# Minibinder mutations against a bacterial FeoA-like domain

A lone tyrosine on a β-strand is the only aromatic residue in this arginine-rich site. The target is a bacterial ferrous iron transporter FeoA-like domain-containing protein, possibly a single domain of it, and the binder is an 86-residue minibinder. All structures and binding effects described here come from a prediction model, not from laboratory tests.

Target sequence: MTSLDKLSIGDVMTVRELEKNSRVRRRLLDMGITVGAMIKVRGKAPLGDPIEIGVRGYRLTLRKEEASIVLGE

Starting binder: MKIIVRIGNYEFERELIEFEGEKEFITRAYKIEDGKKILVYKDQYDVNDKEYFKYMVKRVLENDPEAIKEVIKRFEEGEKELLKNQ

Predicted complex (target, then binder):
């Protein structure tokens, strides 16, 4: 298992777990980042923030801190 | 309260909301195909965080620098007015 923020552009992850954090976790669930979702890393700014991902047919950006709570394989 | 900017075959929407006591924008970008709006981007950030919005616009419209500039300009103008009334 690894965290989303450590993936390279082009990598794909299936979400297995979101770390406990009521504010960040709930926001991510509302945005479609749920257990079982497939995520593709589509872009990363030079400092690793923001991280652009594709999920559920659309793209979104995450802060590095937000991506770090998304765990999968 | 929403600001909507349409440019070419895209529509950008920024909606002012309150989330856990903070003012944030939900931003959606749609590609318009055959009269239907297809969601292609969705973000939610604090109203003062402009970097993520600009990143999104550039990624959606990446081959059209004049469209990028116009969208950002129109939202900056609309957001100033929207936040002034809050």
């Amino acid at each position: 298992m690894t965290s989303l923020d450590k993936l390279s552009i082009g990598d794909v992850m299936t979400v297995r777990e979101l770390e406990k954090n009521s504010r960040v976790r709930r926001r991510l669930l509302d945005m479609g980042i749920t257990v079982g979702a497939m995520i593709k890393v589509r872009g990363k700014a030079p400092l690793g923030d923001p991280i652009e991902i594709g999920v559920r047919g659309y793209r979104l950006t995450l802060r590095k801190e937000e991506a770090s709570i998304v765990l999968g394989e | 309260m929403k600001i909507i900017v349409r440019i070419g075959n895209y529509e950008f929407e920024r909606e002012l909301i309150e989330f856990e006591g903070e003012k944030e924008f939900i931003t959606r970008a749609y590609k318009i195909e055959d009269g239907k709006k297809i969601l292609v981007y969705k973000d939610q950030y604090d109203v003062n965080d402009k970097e993520y919005f600009k990143y999104m616009v550039k990624r959606v419209l990446e081959n059209d620098p004049e469209a990028i500039k116009e969208v950002i300009k129109r939202f900056e103008e609309g957001e100033k007015e929207l936040l002034k009334n809050q």

At the start, the binder's fourth strand forms backbone hydrogen bonds with target Arg59, next to that tyrosine, Tyr58. The binder's first helix lies against target Pro50, Glu52, Thr61 and Arg63, and acidic loop residues reach target Arg23 and Arg63. Each variant is built on and compared with the current lead, initially this design.

## Tyr52Lys and Tyr55Pro

With Tyr52Lys and Tyr55Pro in the first helix, the variant ranks far worse. Both tyrosines touch target Pro50 in the current lead, with Tyr52 hydrogen bonding to target Asp49 and Tyr55 to target Glu52. The variant cannot be placed reliably. Lost ring packing and a proline-distorted helix are both plausible causes.

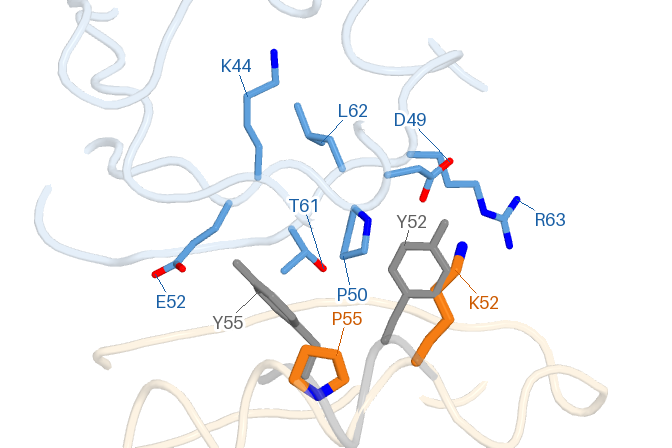
Tyr55Pro and Tyr52Lys overlaid on the earlier pose near target Pro50 and Glu52, with old side chains gray, new ones orange and target residues blue. Throughout, dashed lines are the polar contacts of just the one model drawn; some don't hold up in repeat predictions, and the text doesn't count them.

## Glu22Asp, Lys42Arg and Gln44Asn

Three conservative strand mutations, Glu22Asp, Lys42Arg and Gln44Asn, together reduce predicted binding. Beforehand, binder Glu22 grazes target Arg23, Lys42 rests on target Tyr58 while pairing with the Arg59 backbone, and Gln44 makes a backbone hydrogen bond to target Arg27. No dependable pose emerges to explain the loss.

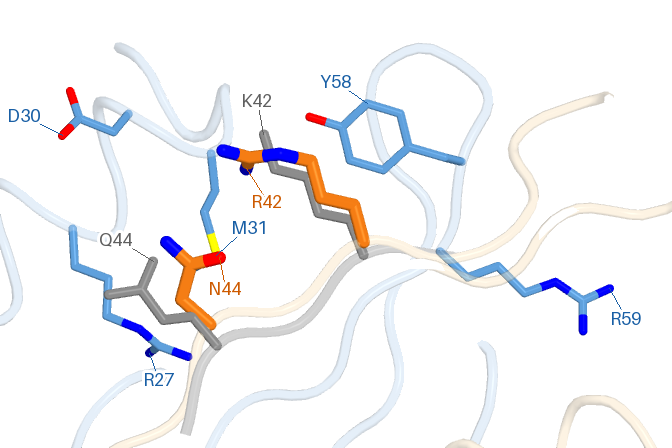
Lys42Arg and Gln44Asn with target Arg27, Tyr58 and Arg59.

## Val40Ile

Val40Ile, in the fourth strand, leaves predicted binding essentially unchanged. Either residue pairs with target Arg59 through the backbone, an interaction that does not involve the added carbon. The mutation is not kept.

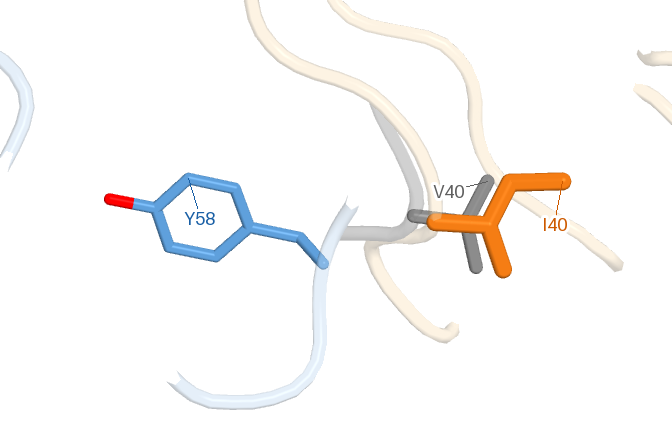
Val40Ile beside target Tyr58.

## Leu39Arg and Glu51Tyr

The variant carrying Leu39Arg and Glu51Tyr is less likely to bind, by the model. Binder Leu39, in the fourth strand, originally leans on target Tyr58, while helical Glu51 scarcely reaches target Asp49. Another arginine may be unwelcome near this positive surface, but the new pose is too uncertain to tell.

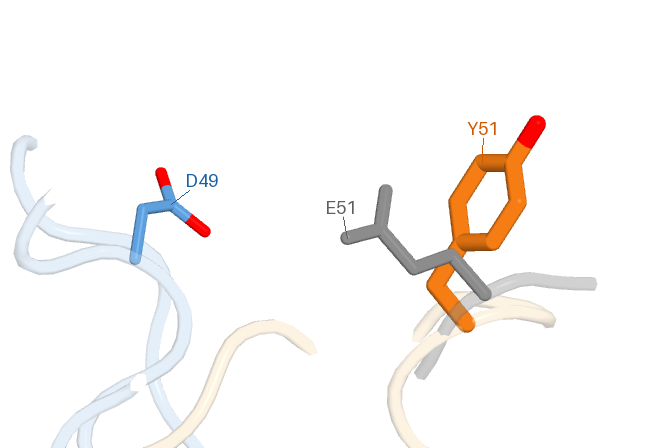
Glu51Tyr overlaid on the earlier pose near target Asp49.

## Arg59Tyr

Arg59Tyr, in the binder's first helix, ranks lower. The arginine forms a salt bridge with target Glu52, despite lying near the target's own Arg59. Tyrosine yields no trustworthy pose, suggesting that the bridge is worth more than the repulsion costs.

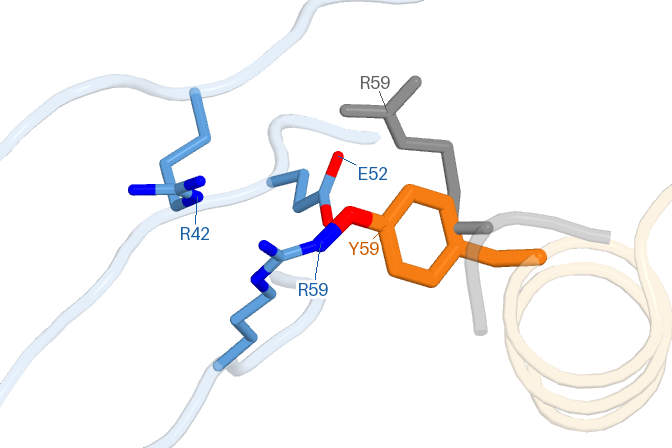
Binder Arg59Tyr with target Arg42, Glu52 and Arg59.

## Lys42Ile and Glu51Ile

Lys42Ile and Glu51Ile together improve predicted binding, and this variant becomes the current lead. Binder Ile42 keeps the contact with target Tyr58 and the backbone pairing, while Ile51 just brushes target Pro50. Binder Tyr45 gains a hydrogen bond to target Glu66, though Glu20 loses its salt bridge to target Arg23. Isoleucine suits a strand, and removing lysine may ease repulsion, but neither mutation can be credited alone.

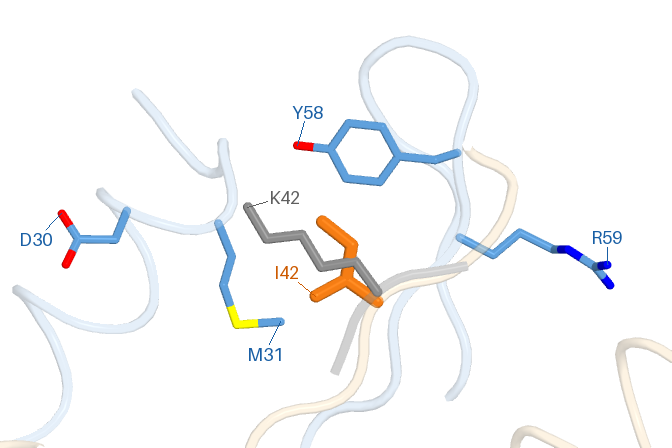
Lys42Ile with target Met31, Tyr58 and Arg59.

## Tyr41Trp, Tyr52Ser and Glu79Gln

The combination of Tyr41Trp, Tyr52Ser and Glu79Gln ranks higher and is carried forward. On the fourth strand, Trp41 retains the tyrosine's packing against target Glu52, Arg59 and Leu60 and its hydrogen bond to Thr61. Binder Ser52 keeps only a contact with target Thr61, and position 79, in the second helix, makes no lasting contact either way. Binder Ile51 now settles on target Pro50, and Tyr55 reaches target Ala45 and hydrogen bonds to Glu52. A broader ring and a less crowded helix may both contribute.

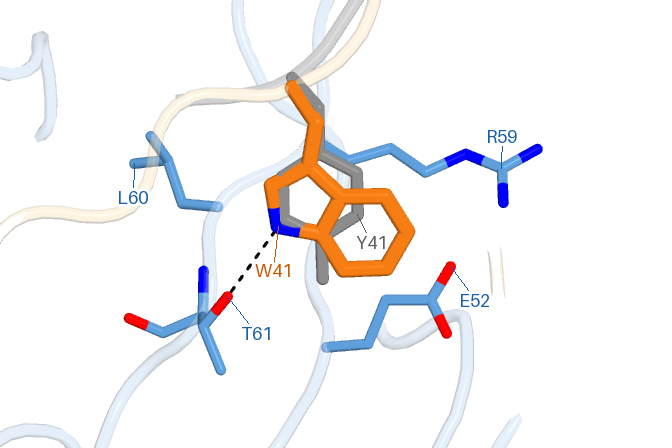
Tyr41Trp with target Glu52, Arg59, Leu60 and Thr61.

## Phe19Leu and Trp41Gln

Predicted binding is sharply reduced by Phe19Leu with Trp41Gln. In the second strand, Phe19 covers target Arg26 and Arg27, whereas leucine reaches only Arg27. Binder Gln41 still hydrogen bonds to target Thr61 but no longer touches Glu52. Losing either flat ring could be responsible.

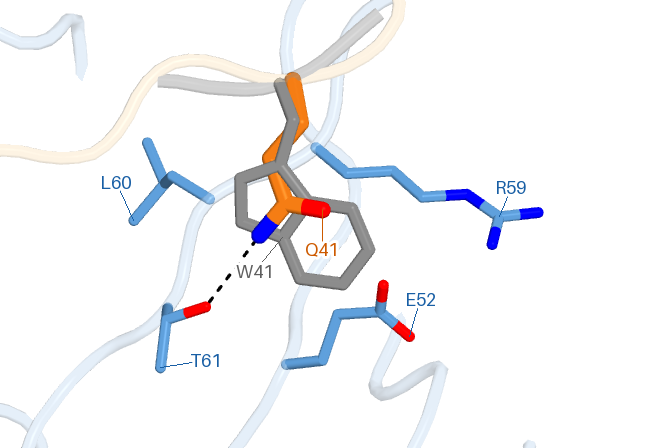
Trp41Gln with target Glu52, Arg59, Leu60 and Thr61.

## Val40Ile beside Trp41 and Ile42

Tried again, Val40Ile is predicted to boost binding and joins the current lead. Its backbone bond to target Arg59 is as before, and binder Glu20 gains a contact with target Arg23. The local contacts do not explain the gain, though the different outcome suggests that a mutation's value depends on its neighbours.

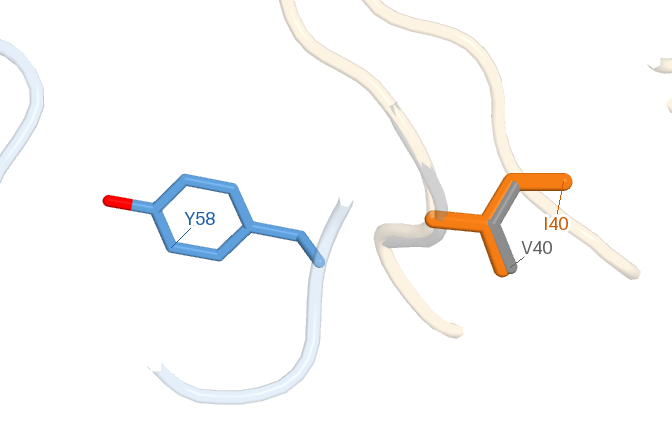
Val40Ile next to target Tyr58.

## Glu20Tyr and Glu24Lys

Glu20Tyr, in a loop, and Glu24Lys, in the third strand, give a variant that ranks worse. Tyr20 replaces a salt bridge to target Arg26 with a hydrogen bond. Lys24 gives up the bridges to target Arg23 and Arg27 and finds no stable partner. This arginine-lined helix appears to prefer acidic neighbours.

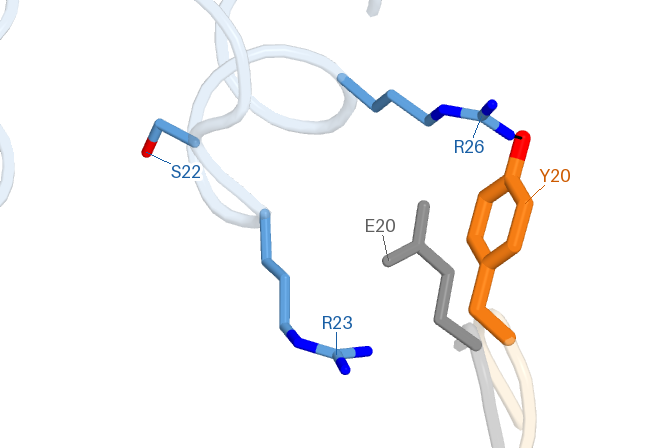
Glu20Tyr with target Ser22, Arg23 and Arg26.

## Ile51Glu

Restoring the original helix residue with Ile51Glu is predicted to diminish binding. Isoleucine sits against target Pro50, while glutamate makes no persistent contact, and binder Tyr45 also loses hold of target Glu66. This single reversion supports a role for nonpolar packing against the proline ring.

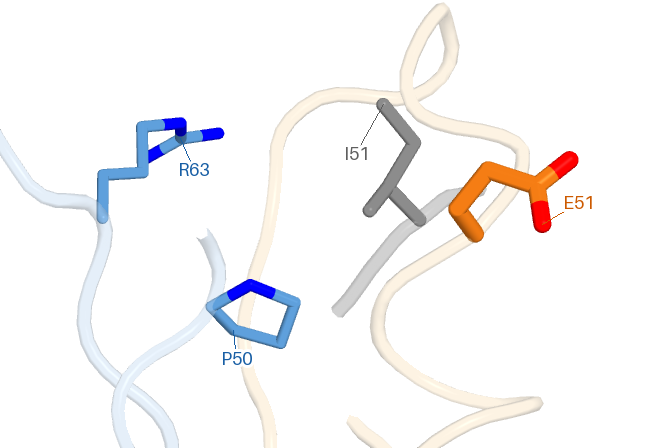
Ile51Glu with target Pro50 and Arg63.

## Tyr55Phe

Tyr55Phe ranks about level with the current lead and is not adopted. Phenylalanine loses the hydrogen bond to target Glu52 but still lies against target Ala45, Pro50 and Glu52, adding target Lys44 and Ile51. The ring seems to matter more than its hydroxyl.

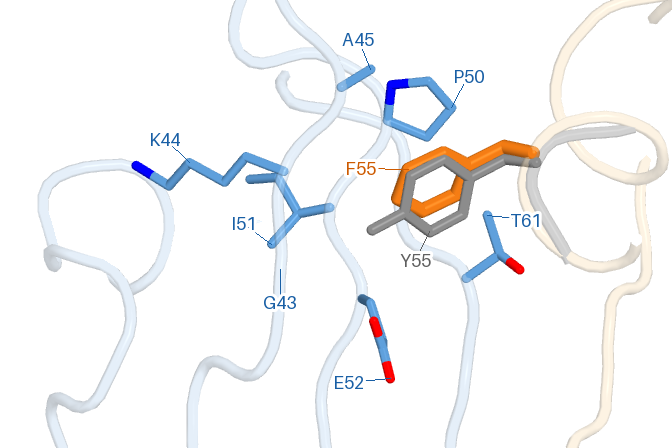
Tyr55Phe with target Lys44, Ala45, Pro50, Ile51 and Glu52.

## Trp41Gln

On its own, Trp41Gln makes the design far less likely to bind, by the model. Glutamine preserves the hydrogen bond to target Thr61 and the contact with Arg59, but loses those with Glu52 and Leu60. Since binder Phe19 is intact here, this mutation alone suffices for a large drop, probably because a hydrogen bond cannot replace broad aromatic packing.

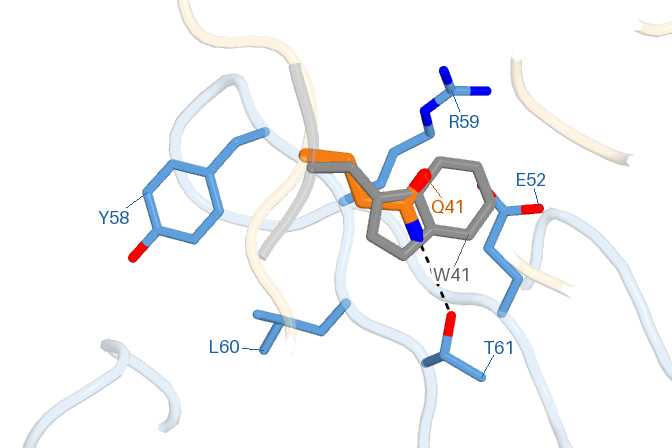
Trp41Gln with target Glu52 and Tyr58 through Thr61.

## Tyr45Ala

Tyr45Ala, in the fourth strand, ranks better and becomes the current lead. The tyrosine packs along target Thr61, Leu62, Arg63 and Glu66 and hydrogen bonds there, whereas alanine only skims target Arg27. Binder Ile51 gains a contact with target Arg63, and Asp43 loses its hydrogen bond to target Thr61. These contacts do not readily explain the improvement, although removing bulk may let the surfaces fit more easily.

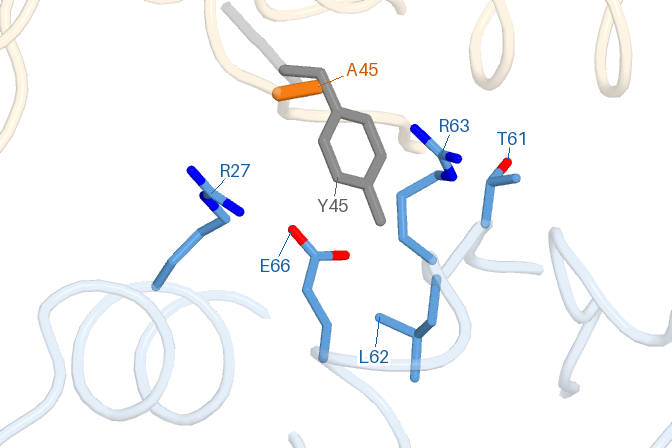
Tyr45Ala with target Arg27, Thr61, Arg63 and Glu66.

## Asp43Leu and Asp49Gln

Pairing Asp43Leu with Asp49Gln greatly reduces predicted binding. On the strand, Leu43 touches target Thr61 as aspartate does, but in the loop, Gln49 loses the salt bridge to target Arg63. Binder Trp41 and Ile51 also slip off target Leu60 and Pro50, respectively. New backbone bonds to target Thr61 apparently cannot offset the lost charge and packing.

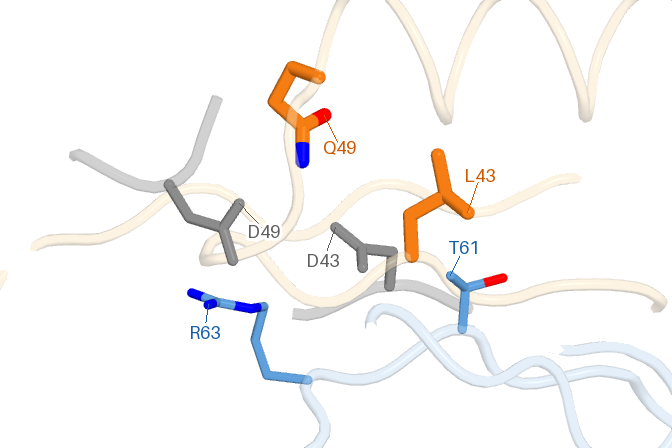
Asp43Leu and Asp49Gln with target Thr61 and Arg63.

## Asp49Ser and Tyr55Arg

The variant with Asp49Ser and Tyr55Arg ranks far lower. Binder Ser49 forfeits the bridge to target Arg63. Arg55 forms one with target Glu52 but abandons the ring's packing across target Ala45, Pro50 and Thr61. The new charge pair seems a poor exchange for these combined losses.

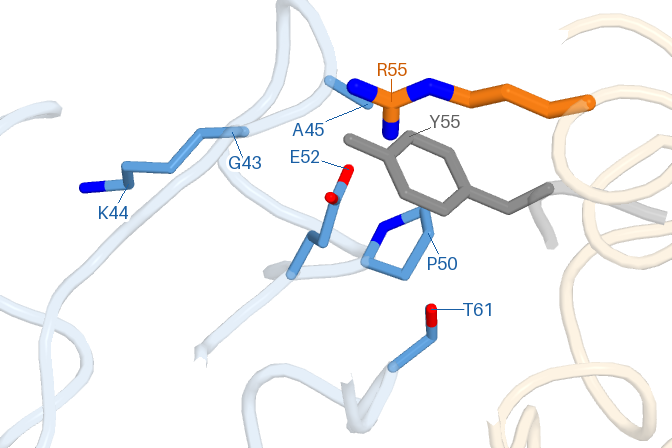
Tyr55Arg with target Ala45, Pro50, Glu52 and Thr61.

## Asp49Tyr

Asp49Tyr alone is predicted to diminish binding. The binder's new tyrosine rests against target Arg63 and hydrogen bonds to the target's own Asp49, but the salt bridge is gone. Binder Glu24 also loses its bridge to target Arg23. Negative charge likely serves this loop position better than added bulk.

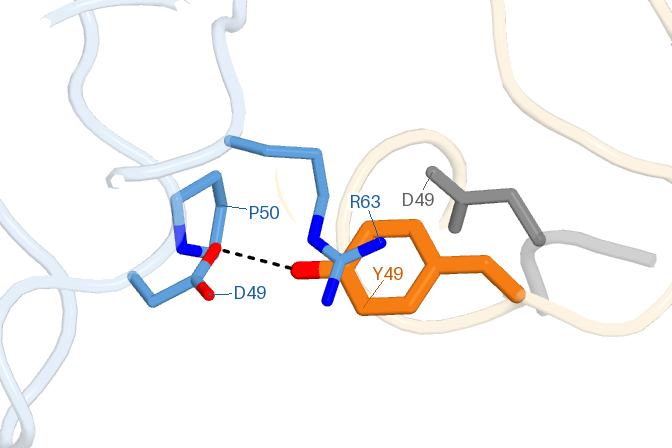
Binder Asp49Tyr with target Asp49, Pro50 and Arg63.

## Glu20Asp and Arg59Trp

Glu20Asp with Arg59Trp ranks much worse. The shorter Asp20 hardly reaches target Arg23 and Arg26, which glutamate lies against. Binder Trp59 loses the salt bridge to target Glu52 without forming a stable contact. This agrees with Arg59Tyr, although both mutations may share the cost.

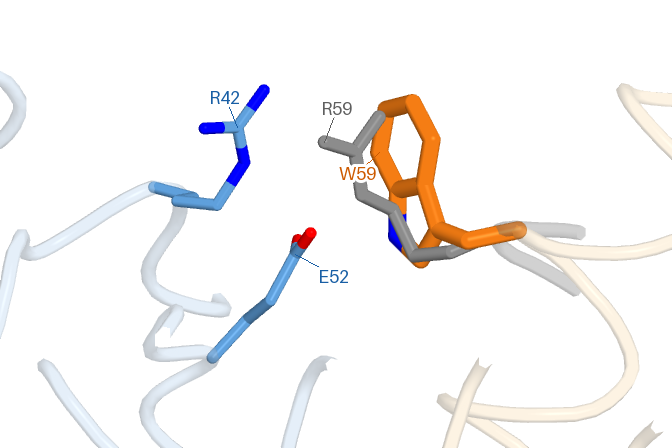
Binder Arg59Trp with target Arg42 and Glu52.

## The resulting design

The best design is the Tyr45Ala variant, which also carries Val40Ile, Tyr41Trp, Lys42Ile, Glu51Ile, Tyr52Ser and Glu79Gln. It ranks far better than the start, and its interface is predicted with confidence.

Final binder: MKIIVRIGNYEFERELIEFEGEKEFITRAYKIEDGKKILIWIDQADVNDKISFKYMVKRVLENDPEAIKEVIKRFEEGQKELLKNQ

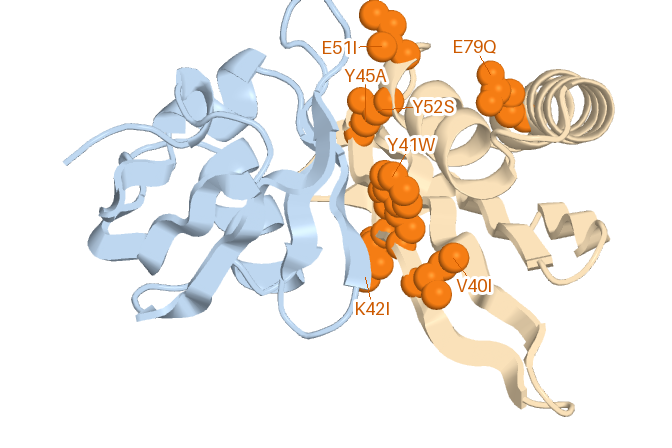
The final complex, with the target pale blue, the binder pale orange and side chains that differ from the start as orange spheres.

## What this target wants from a binder

The predictions favor a binder strand whose positions 40 and 42 pair with the backbone of target Arg59. The best design has isoleucine at both, flanking a large aromatic residue at 41 that covers target Glu52, Arg59 and Leu60. Further along, alanine at binder position 45 is preferred to tyrosine despite making less contact.

On the binder helix, they favor a nonpolar residue at 51 and either tyrosine or phenylalanine at 55, both against target Pro50, with arginine at 59 bridging to target Glu52. Around this core, they favor acidic side chains: binder Asp49 opposite target Arg63, and binder Glu20 and Glu24, alongside Phe19, facing target Arg23, Arg26 and Arg27.

The single mutations argue against glutamine at binder position 41, glutamate at 51 and tyrosine at 49 or 59. Less directly, the combined mutations warn against proline or arginine at 55, and against removing or reversing the negative charges that face the target's arginines.